# An antibody Fv against bacterial dTDP-4-dehydrorhamnose 3,5-epimerase

Target epimerase: MSKLVPKIISGGNYTDKRGQLEFYNEFNMSPIKRVYFTTHFDTNVTRAWQGHSIESRWFNCVKGSFIVKLVEIDDWENPSDNLKVYEYELSANKQEILYIPNGFANGFKALENNAKLMIMSNYGFNEIENDQIRFDQNNWAKWDKN

Starting Fv: VH: QVQLQESGPGLVKPSETLSLTCTVSGFKVSHHRWHWVRQAPGKGLEWLGVINPEGRTKYNTPFTSRLTISVDTSKNQFSLKLSSVTAADTAVYYCARLLVMYFDHWGQGTLVTVSS VL: EIVLTQSPDFQSVTPKEKVTITCRASQSVEQFLHWYQQKPDQSPKLLIKHASTLASGIPSRFSGSGSGTDFTLTINSLEAEDAATYYCQQSLYSKVTFGQGTKLEIK

In silico complex, binder last:
Amino acid sequence: MSKLVPKIISGGNYTDKRGQLEFYNEFNMSPIKRVYFTTHFDTNVTRAWQGHSIESRWFNCVKGSFIVKLVEIDDWENPSDNLKVYEYELSANKQEILYIPNGFANGFKALENNAKLMIMSNYGFNEIENDQIRFDQNNWAKWDKN
Amino acid sequence: QVQLQESGPGLVKPSETLSLTCTVSGFKVSHHRWHWVRQAPGKGLEWLGVINPEGRTKYNTPFTSRLTISVDTSKNQFSLKLSSVTAADTAVYYCARLLVMYFDHWGQGTLVTVSS
Amino acid sequence: EIVLTQSPDFQSVTPKEKVTITCRASQSVEQFLHWYQQKPDQSPKLLIKHASTLASGIPSRFSGSGSGTDFTLTINSLEAEDAATYYCQQSLYSKVTFGQGTKLEIK
């Protein structure tokens, strides 16, 4: 099986006196079957770890900013204690979509109050319910600011 | 080591409620999808239902009016209640964990007999 | 609801022979079809996950193949300990279903 890695899909913007146009012209949307949004009211909420063995996800920050951490799961039954942590900061000020391949667990935390994240998937609502695997938030990474 | 263990009465009278508990060790019950599956003597496996980490349940169609699955996070357990039982509900009852679409851990099973 | 139909229901087999069991789904389950072995008075045991991947600790004489609607479990050189009932299972969408089972007995 070819190994897929997380990557940033870059977009652009154009600003004039009326406002701003933000676009993602290089984003291939043909795999996308579901879109939804989550808002974190404050920076104290951490959502980790949500694993997907089959499903792929795409994250875009539409308001504020988020820290997103990813780990590639080596064994879904007994994952290693020492997995490499990929880190990404997503901001509404940058036109960036984070591609998360299948085989990864993700976690995210708002860096600003009322931050909003758009989440896309290659499976529709109710198509892949049984591909959601949770792991303890304290695995692999710390989420404190300190 | 992951272990699932069913417990509950082995004999239940007709029209009463069958009640079973699955005790989970090695995993947090709040992290996984937990299922009940049963097998009548000499018959095949029959899926009853699931509870997910958020506490949402889904039941096999014949059981939607009689089945309740619940979780107790403080005891790391999940439970089954099947109301209004008849002799047709006599079976071995298994609890099981679903991992990426397949069942990777099963309890050892407990026979429940419905008889006067 | 996805119905899984196994064939045969029952087979009397001789050690060392090759045994083939089939499972047909009423609609595509892609590769997400799984096989279990159940010996008398025991819990089911996972053999094959995702159509063709052996579960941990399963002997290499077991193999699985297929995708979509048609799946096969093969035992290449049957051993006496393989006398059991075999089930296929899917849970791709919302509800779990099992095949009706295939019982293998030693002649």

The site centers on a target loop running from N126 to Q132 and the strand that follows, I133 to F135. Target S53, I54, W76, E77, Y123 and D136 lie around it.

Antibody residues are marked HC (heavy chain) or LC (light chain), and unmarked residues belong to the target. Numbering is sequential along each chain and follows no antibody scheme. All structures and outcomes here are computed, and none is measured in the lab.

## CDR-L3, CDR-H3 and their neighbors

What does LC L92F do to the starting design?

Prediction: It is expected to help. The leucine only grazes E127 and I128, whereas the phenylalanine rests against both, reaches Y123 and forms a backbone hydrogen bond with I128. The broad ring probably covers this part of the loop more fully. Elsewhere, HC R97 gains a salt bridge with E77. This candidate becomes the running best.

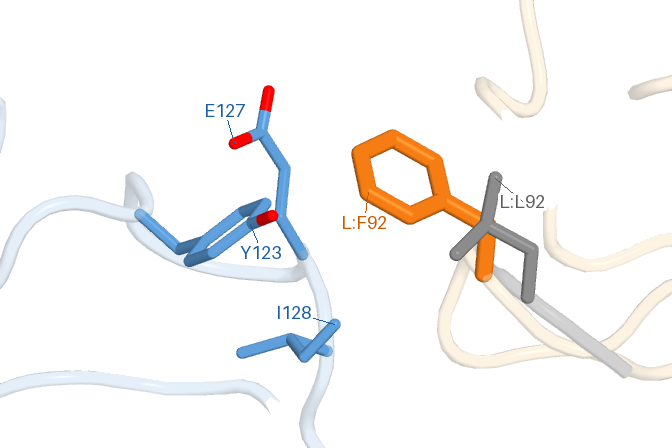
LC L92F beside target Y123, E127 and I128, with the old side chain in gray, the new one in orange and target residues in blue. Each close-up shows one of several predicted models, with close polar atoms joined by dashes; a bond that most other predictions lack is treated as absent in the text.

How does HC V100Y fare?

Prediction: It ranks about the same, and the valine stays. Valine touches S53, I54, W76 and I133, while tyrosine keeps only W76. HC K28 also loses its salt bridge with D136, but new contacts from HC F27 to N78 and from HC R97 to E77 may compensate.

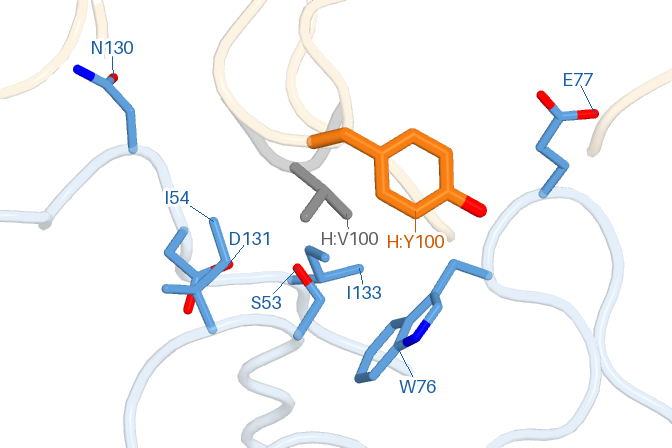
HC V100Y among target S53, I54, W76 and I133.

What happens when HC R33Y, HC M101D and LC F32I come together?

Prediction: The candidate is far inferior by the score and is set aside. In the running best, HC R33 hydrogen-bonds to N130 and the E129 backbone, HC M101 lies against I128, N130 and D131, and LC F32 covers I54 and I128. The altered complex cannot be modelled reliably, so its contacts are unknown. An aspartate near target D131 could be repelled, but no single change can be blamed.

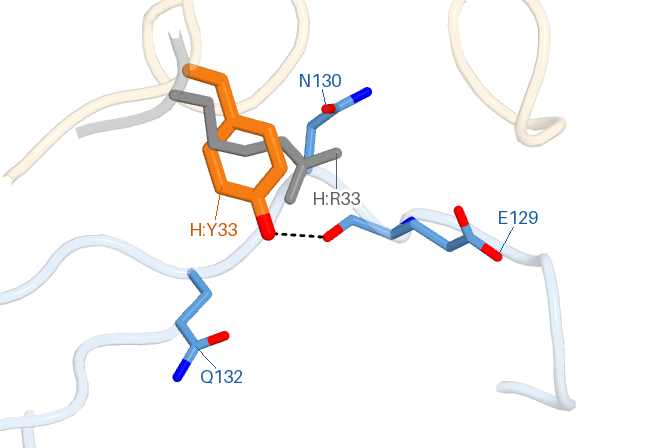
HC R33Y near target E129, N130 and Q132.

## The light chain along the target loop

Does LC S94N make a difference?

Prediction: The calculation has no clear preference, so serine remains. Both residues bond backbone to backbone with N126 and hydrogen-bond to E129. Asparagine adds packing against both, but HC K58 loses its salt bridge with E129, which may cancel any benefit.

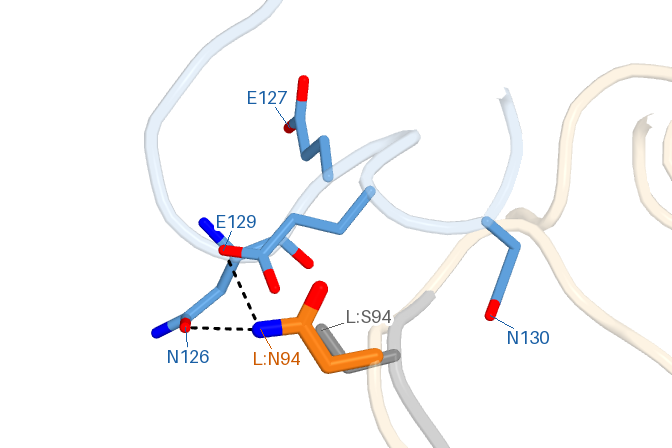
LC S94N with target N126, E127, E129 and N130.

What follows from LC F32S?

Prediction: It is predicted to weaken binding and is not kept. The phenylalanine lies across I54 and I128, while serine merely brushes I54. A small polar side chain seems a poor cover for these hydrophobic residues. Farther off, HC H31 loses its backbone bond with R134, and HC R97 its salt bridge with E77.

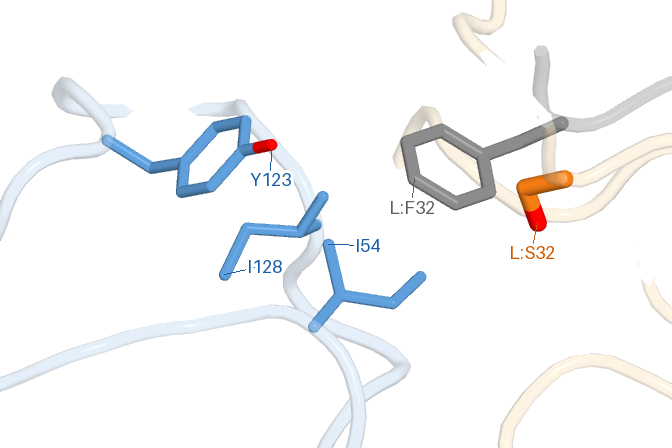
LC F32S facing target I54, Y123 and I128.

How does LC F92V compare with the running best?

Prediction: It ranks worse, and phenylalanine stays. Valine gives up the contact with Y123 and the backbone bond with I128, and it scarcely reaches E127 or I128. It resembles the starting leucine in this, suggesting that the position needs size as well as hydrophobicity.

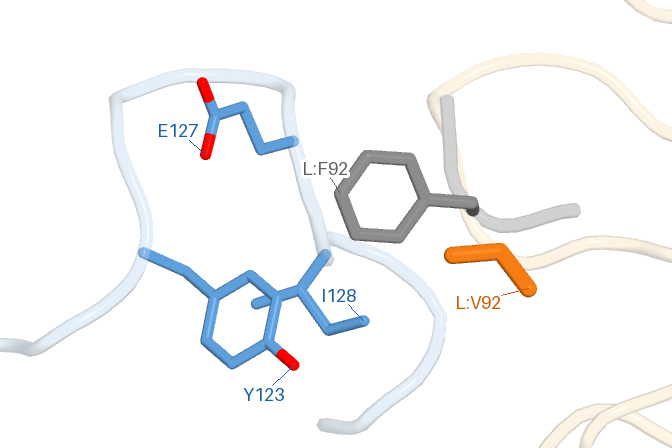
LC F92V beside target Y123, E127 and I128.

What is the effect of LC S91T?

Prediction: The calculation favors it, and it joins the running best. Serine and threonine both touch N130 and hydrogen-bond to it through their own backbone. Elsewhere, HC L99 loses contact with I133 and HC H105 loses its hydrogen bond to E77, so the contacts do not explain the gain.

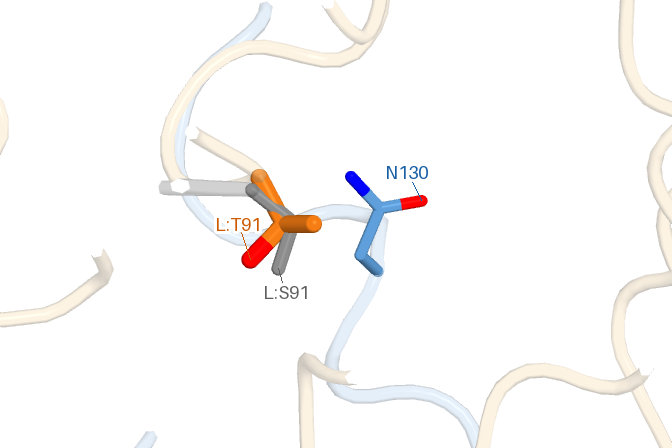
LC S91T next to target N130.

How do HC K58E, LC T91F and LC S94L perform as a set?

Prediction: They are expected to hurt greatly, and none is kept. HC K58 has a salt bridge with E129 and a hydrogen bond to N126, while the glutamate finds no stable partner. LC L94 loses the serine's hydrogen bonds to those same residues, although LC F91 preserves the contacts with N130. Stripping polar partners from N126 and E129 while bringing a negative charge near E129 is a plausible cause, but the changes are not tested separately.

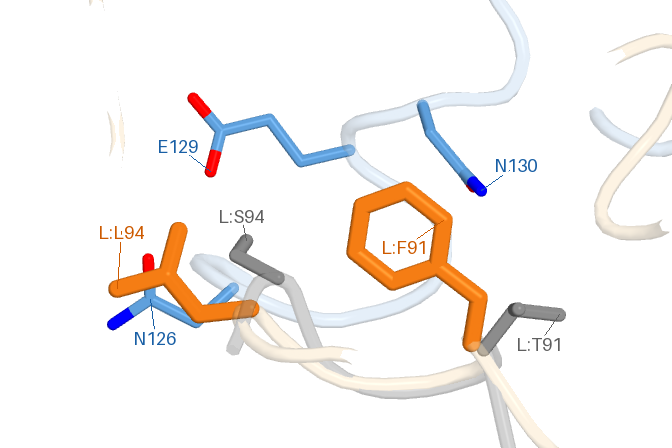
LC S94L and LC T91F with target N126, E129 and N130.

What does LC F92L do now that LC T91 is present?

Prediction: The return to leucine is inferior by the score, so LC F92 is retained. This time leucine holds both the Y123 contact and the backbone bond with I128, but it no longer packs against E127 and I128. The ring's advantage therefore seems to lie in its wider contact surface, beyond the backbone bond alone.

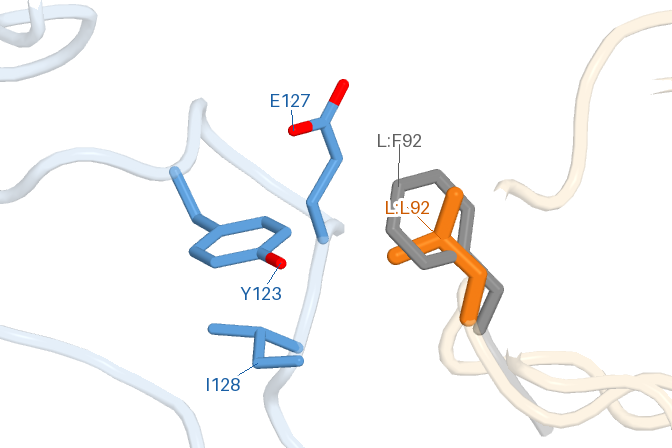
LC F92L against target Y123, E127 and I128.

Where does LC S94T rank?

Prediction: It comes out roughly level with the running best, which keeps serine. Threonine preserves the backbone pairing with N126 and the hydrogen bond to E129. A further bond to the N126 backbone disappears, as does the one from HC K58 to N126, at no evident cost.

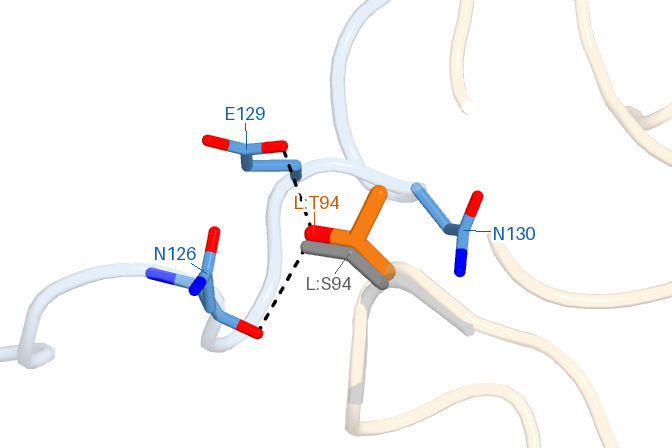
LC S94T alongside target N126, E127, E129 and N130.

## Around target N130

What comes of HC L98I?

Prediction: It is predicted to strengthen binding and is carried forward. Either side chain rests against N130, and the differences appear at neighboring positions. HC L99 regains its contact with I133, and HC M101 forms a backbone hydrogen bond with N130. Isoleucine branches closer to the backbone and may settle CDR-H3 into a better-fitting shape.

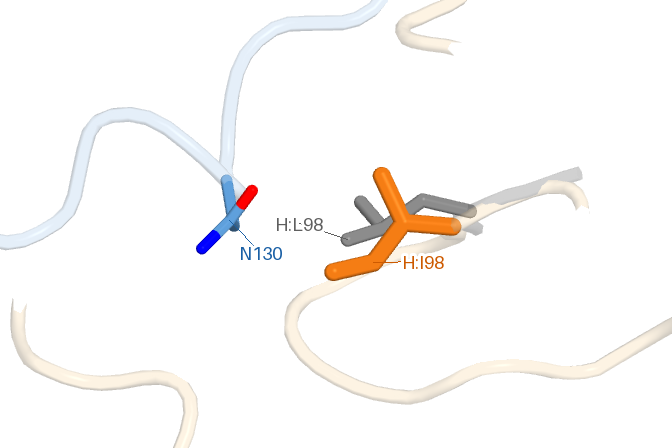
HC L98I next to target N130.

What if HC I98L is combined with LC F32R and LC Y93G?

Prediction: This candidate is strongly disfavored by the calculation and is dropped. Beforehand, HC I98 touches N130, LC F32 covers I54 and I128, and LC Y93 only skims N126, E127 and N130. Afterward, there is no trustworthy placement of the antibody to compare. The set undoes a favored change, puts a charge by hydrophobic residues and may loosen CDR-L3 with glycine. Any of these could contribute.

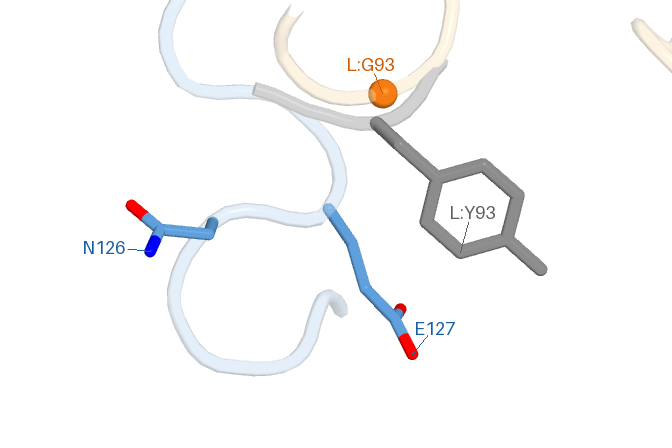
LC Y93G near target N126 and E127.

What if HC R33N is combined with HC K58R and LC T91S?

Prediction: This candidate is superior by the score, and all three changes enter the running best. HC R33 has a salt bridge with E129 and hydrogen bonds to N130 and the E129 backbone. The shorter asparagine lets go of E129 and bonds to the backbone of N130 and Q132. HC R58 keeps the lysine's links to N126 and E129, while LC S91 loses the threonine's backbone bond to N130 and only grazes I128.

Asparagine's amide may suit the exposed target backbone, but the credit cannot be divided. In particular, the result does not show that serine beats threonine at LC 91.

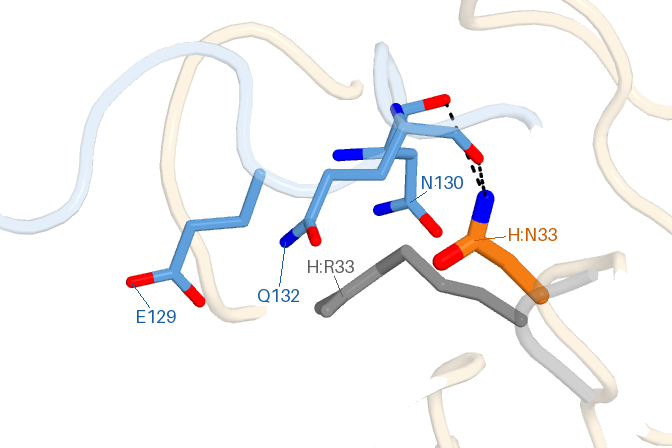
HC R33N with target E129, N130 and Q132.

## The patch at target W76 and I133

Does HC H32F shift the ranking?

Prediction: Binding is expected to stay about the same, and histidine is retained. Histidine hardly meets I133, whereas phenylalanine packs against it, and HC H31 gains a hydrogen bond to D136. These added contacts bring no clear advantage.

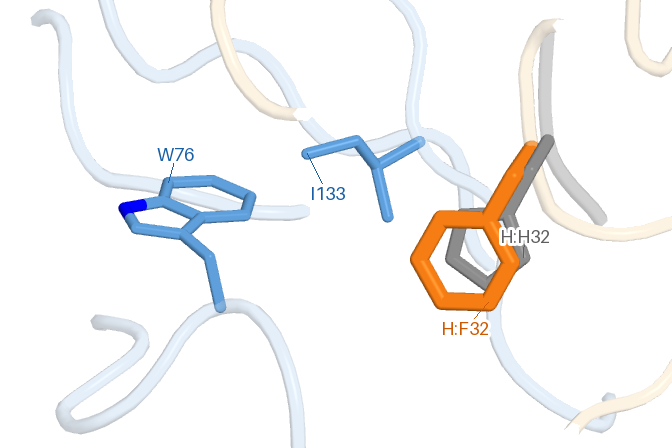
HC H32F beside target W76 and I133.

How does HC V100I fare?

Prediction: It is comparable by the score, so valine stays. Isoleucine keeps the contacts with S53, I54 and W76 and extends to I133. Meanwhile HC F27 and HC H105 lose their contacts with E77, perhaps offsetting the extra packing. As with tyrosine, more bulk here earns no clear gain.

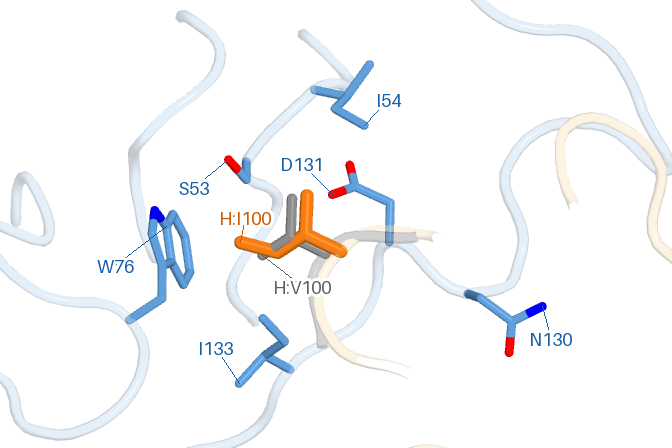
HC V100I among target S53, I54, W76 and I133.

## The whole interface

The best design overall is the candidate that introduces HC R33N and HC K58R. It also carries LC L92F and HC L98I, with LC 91 back at its starting serine. It ranks far better than the start, and its interface is predicted with confidence.

Final Fv: VH: QVQLQESGPGLVKPSETLSLTCTVSGFKVSHHNWHWVRQAPGKGLEWLGVINPEGRTRYNTPFTSRLTISVDTSKNQFSLKLSSVTAADTAVYYCARILVMYFDHWGQGTLVTVSS VL: EIVLTQSPDFQSVTPKEKVTITCRASQSVEQFLHWYQQKPDQSPKLLIKHASTLASGIPSRFSGSGSGTDFTLTINSLEAEDAATYYCQQSFYSKVTFGQGTKLEIK

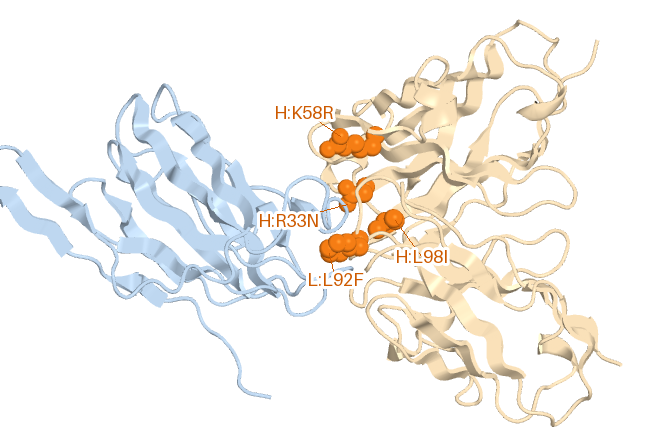
The final complex, with the target in pale blue, the binder in pale orange and side chains that differ from the start as orange spheres.

What does this target want from a binder?

On the light chain, the predictions favor aromatic cover: phenylalanine at LC 92 against Y123, E127 and I128, and at LC 32 against I54 and I128. LC 94 accepts serine, threonine or asparagine, all small polar residues able to bond with the target loop. Threonine is favored at LC 91 as a lone change, although the best design does without it.

On the heavy chain, they favor isoleucine at HC 98 beside N130, within a hydrophobic stretch through HC M101 that also meets I54, W76, I128 and I133. The best design has asparagine at HC 33 for the target backbone and a positive residue at HC 58 for E129, though both are tested only in combinations. Salt bridges from HC K28 to D136, HC E54 to R134 and HC R97 to E77 round out the modelled interface, but these positions are never varied.

The predictions argue against smaller aliphatic residues at LC 92 and serine at LC 32. They most strongly disfavor combinations that put charges in place of hydrophobic contacts or remove the polar partners of N126 and E129.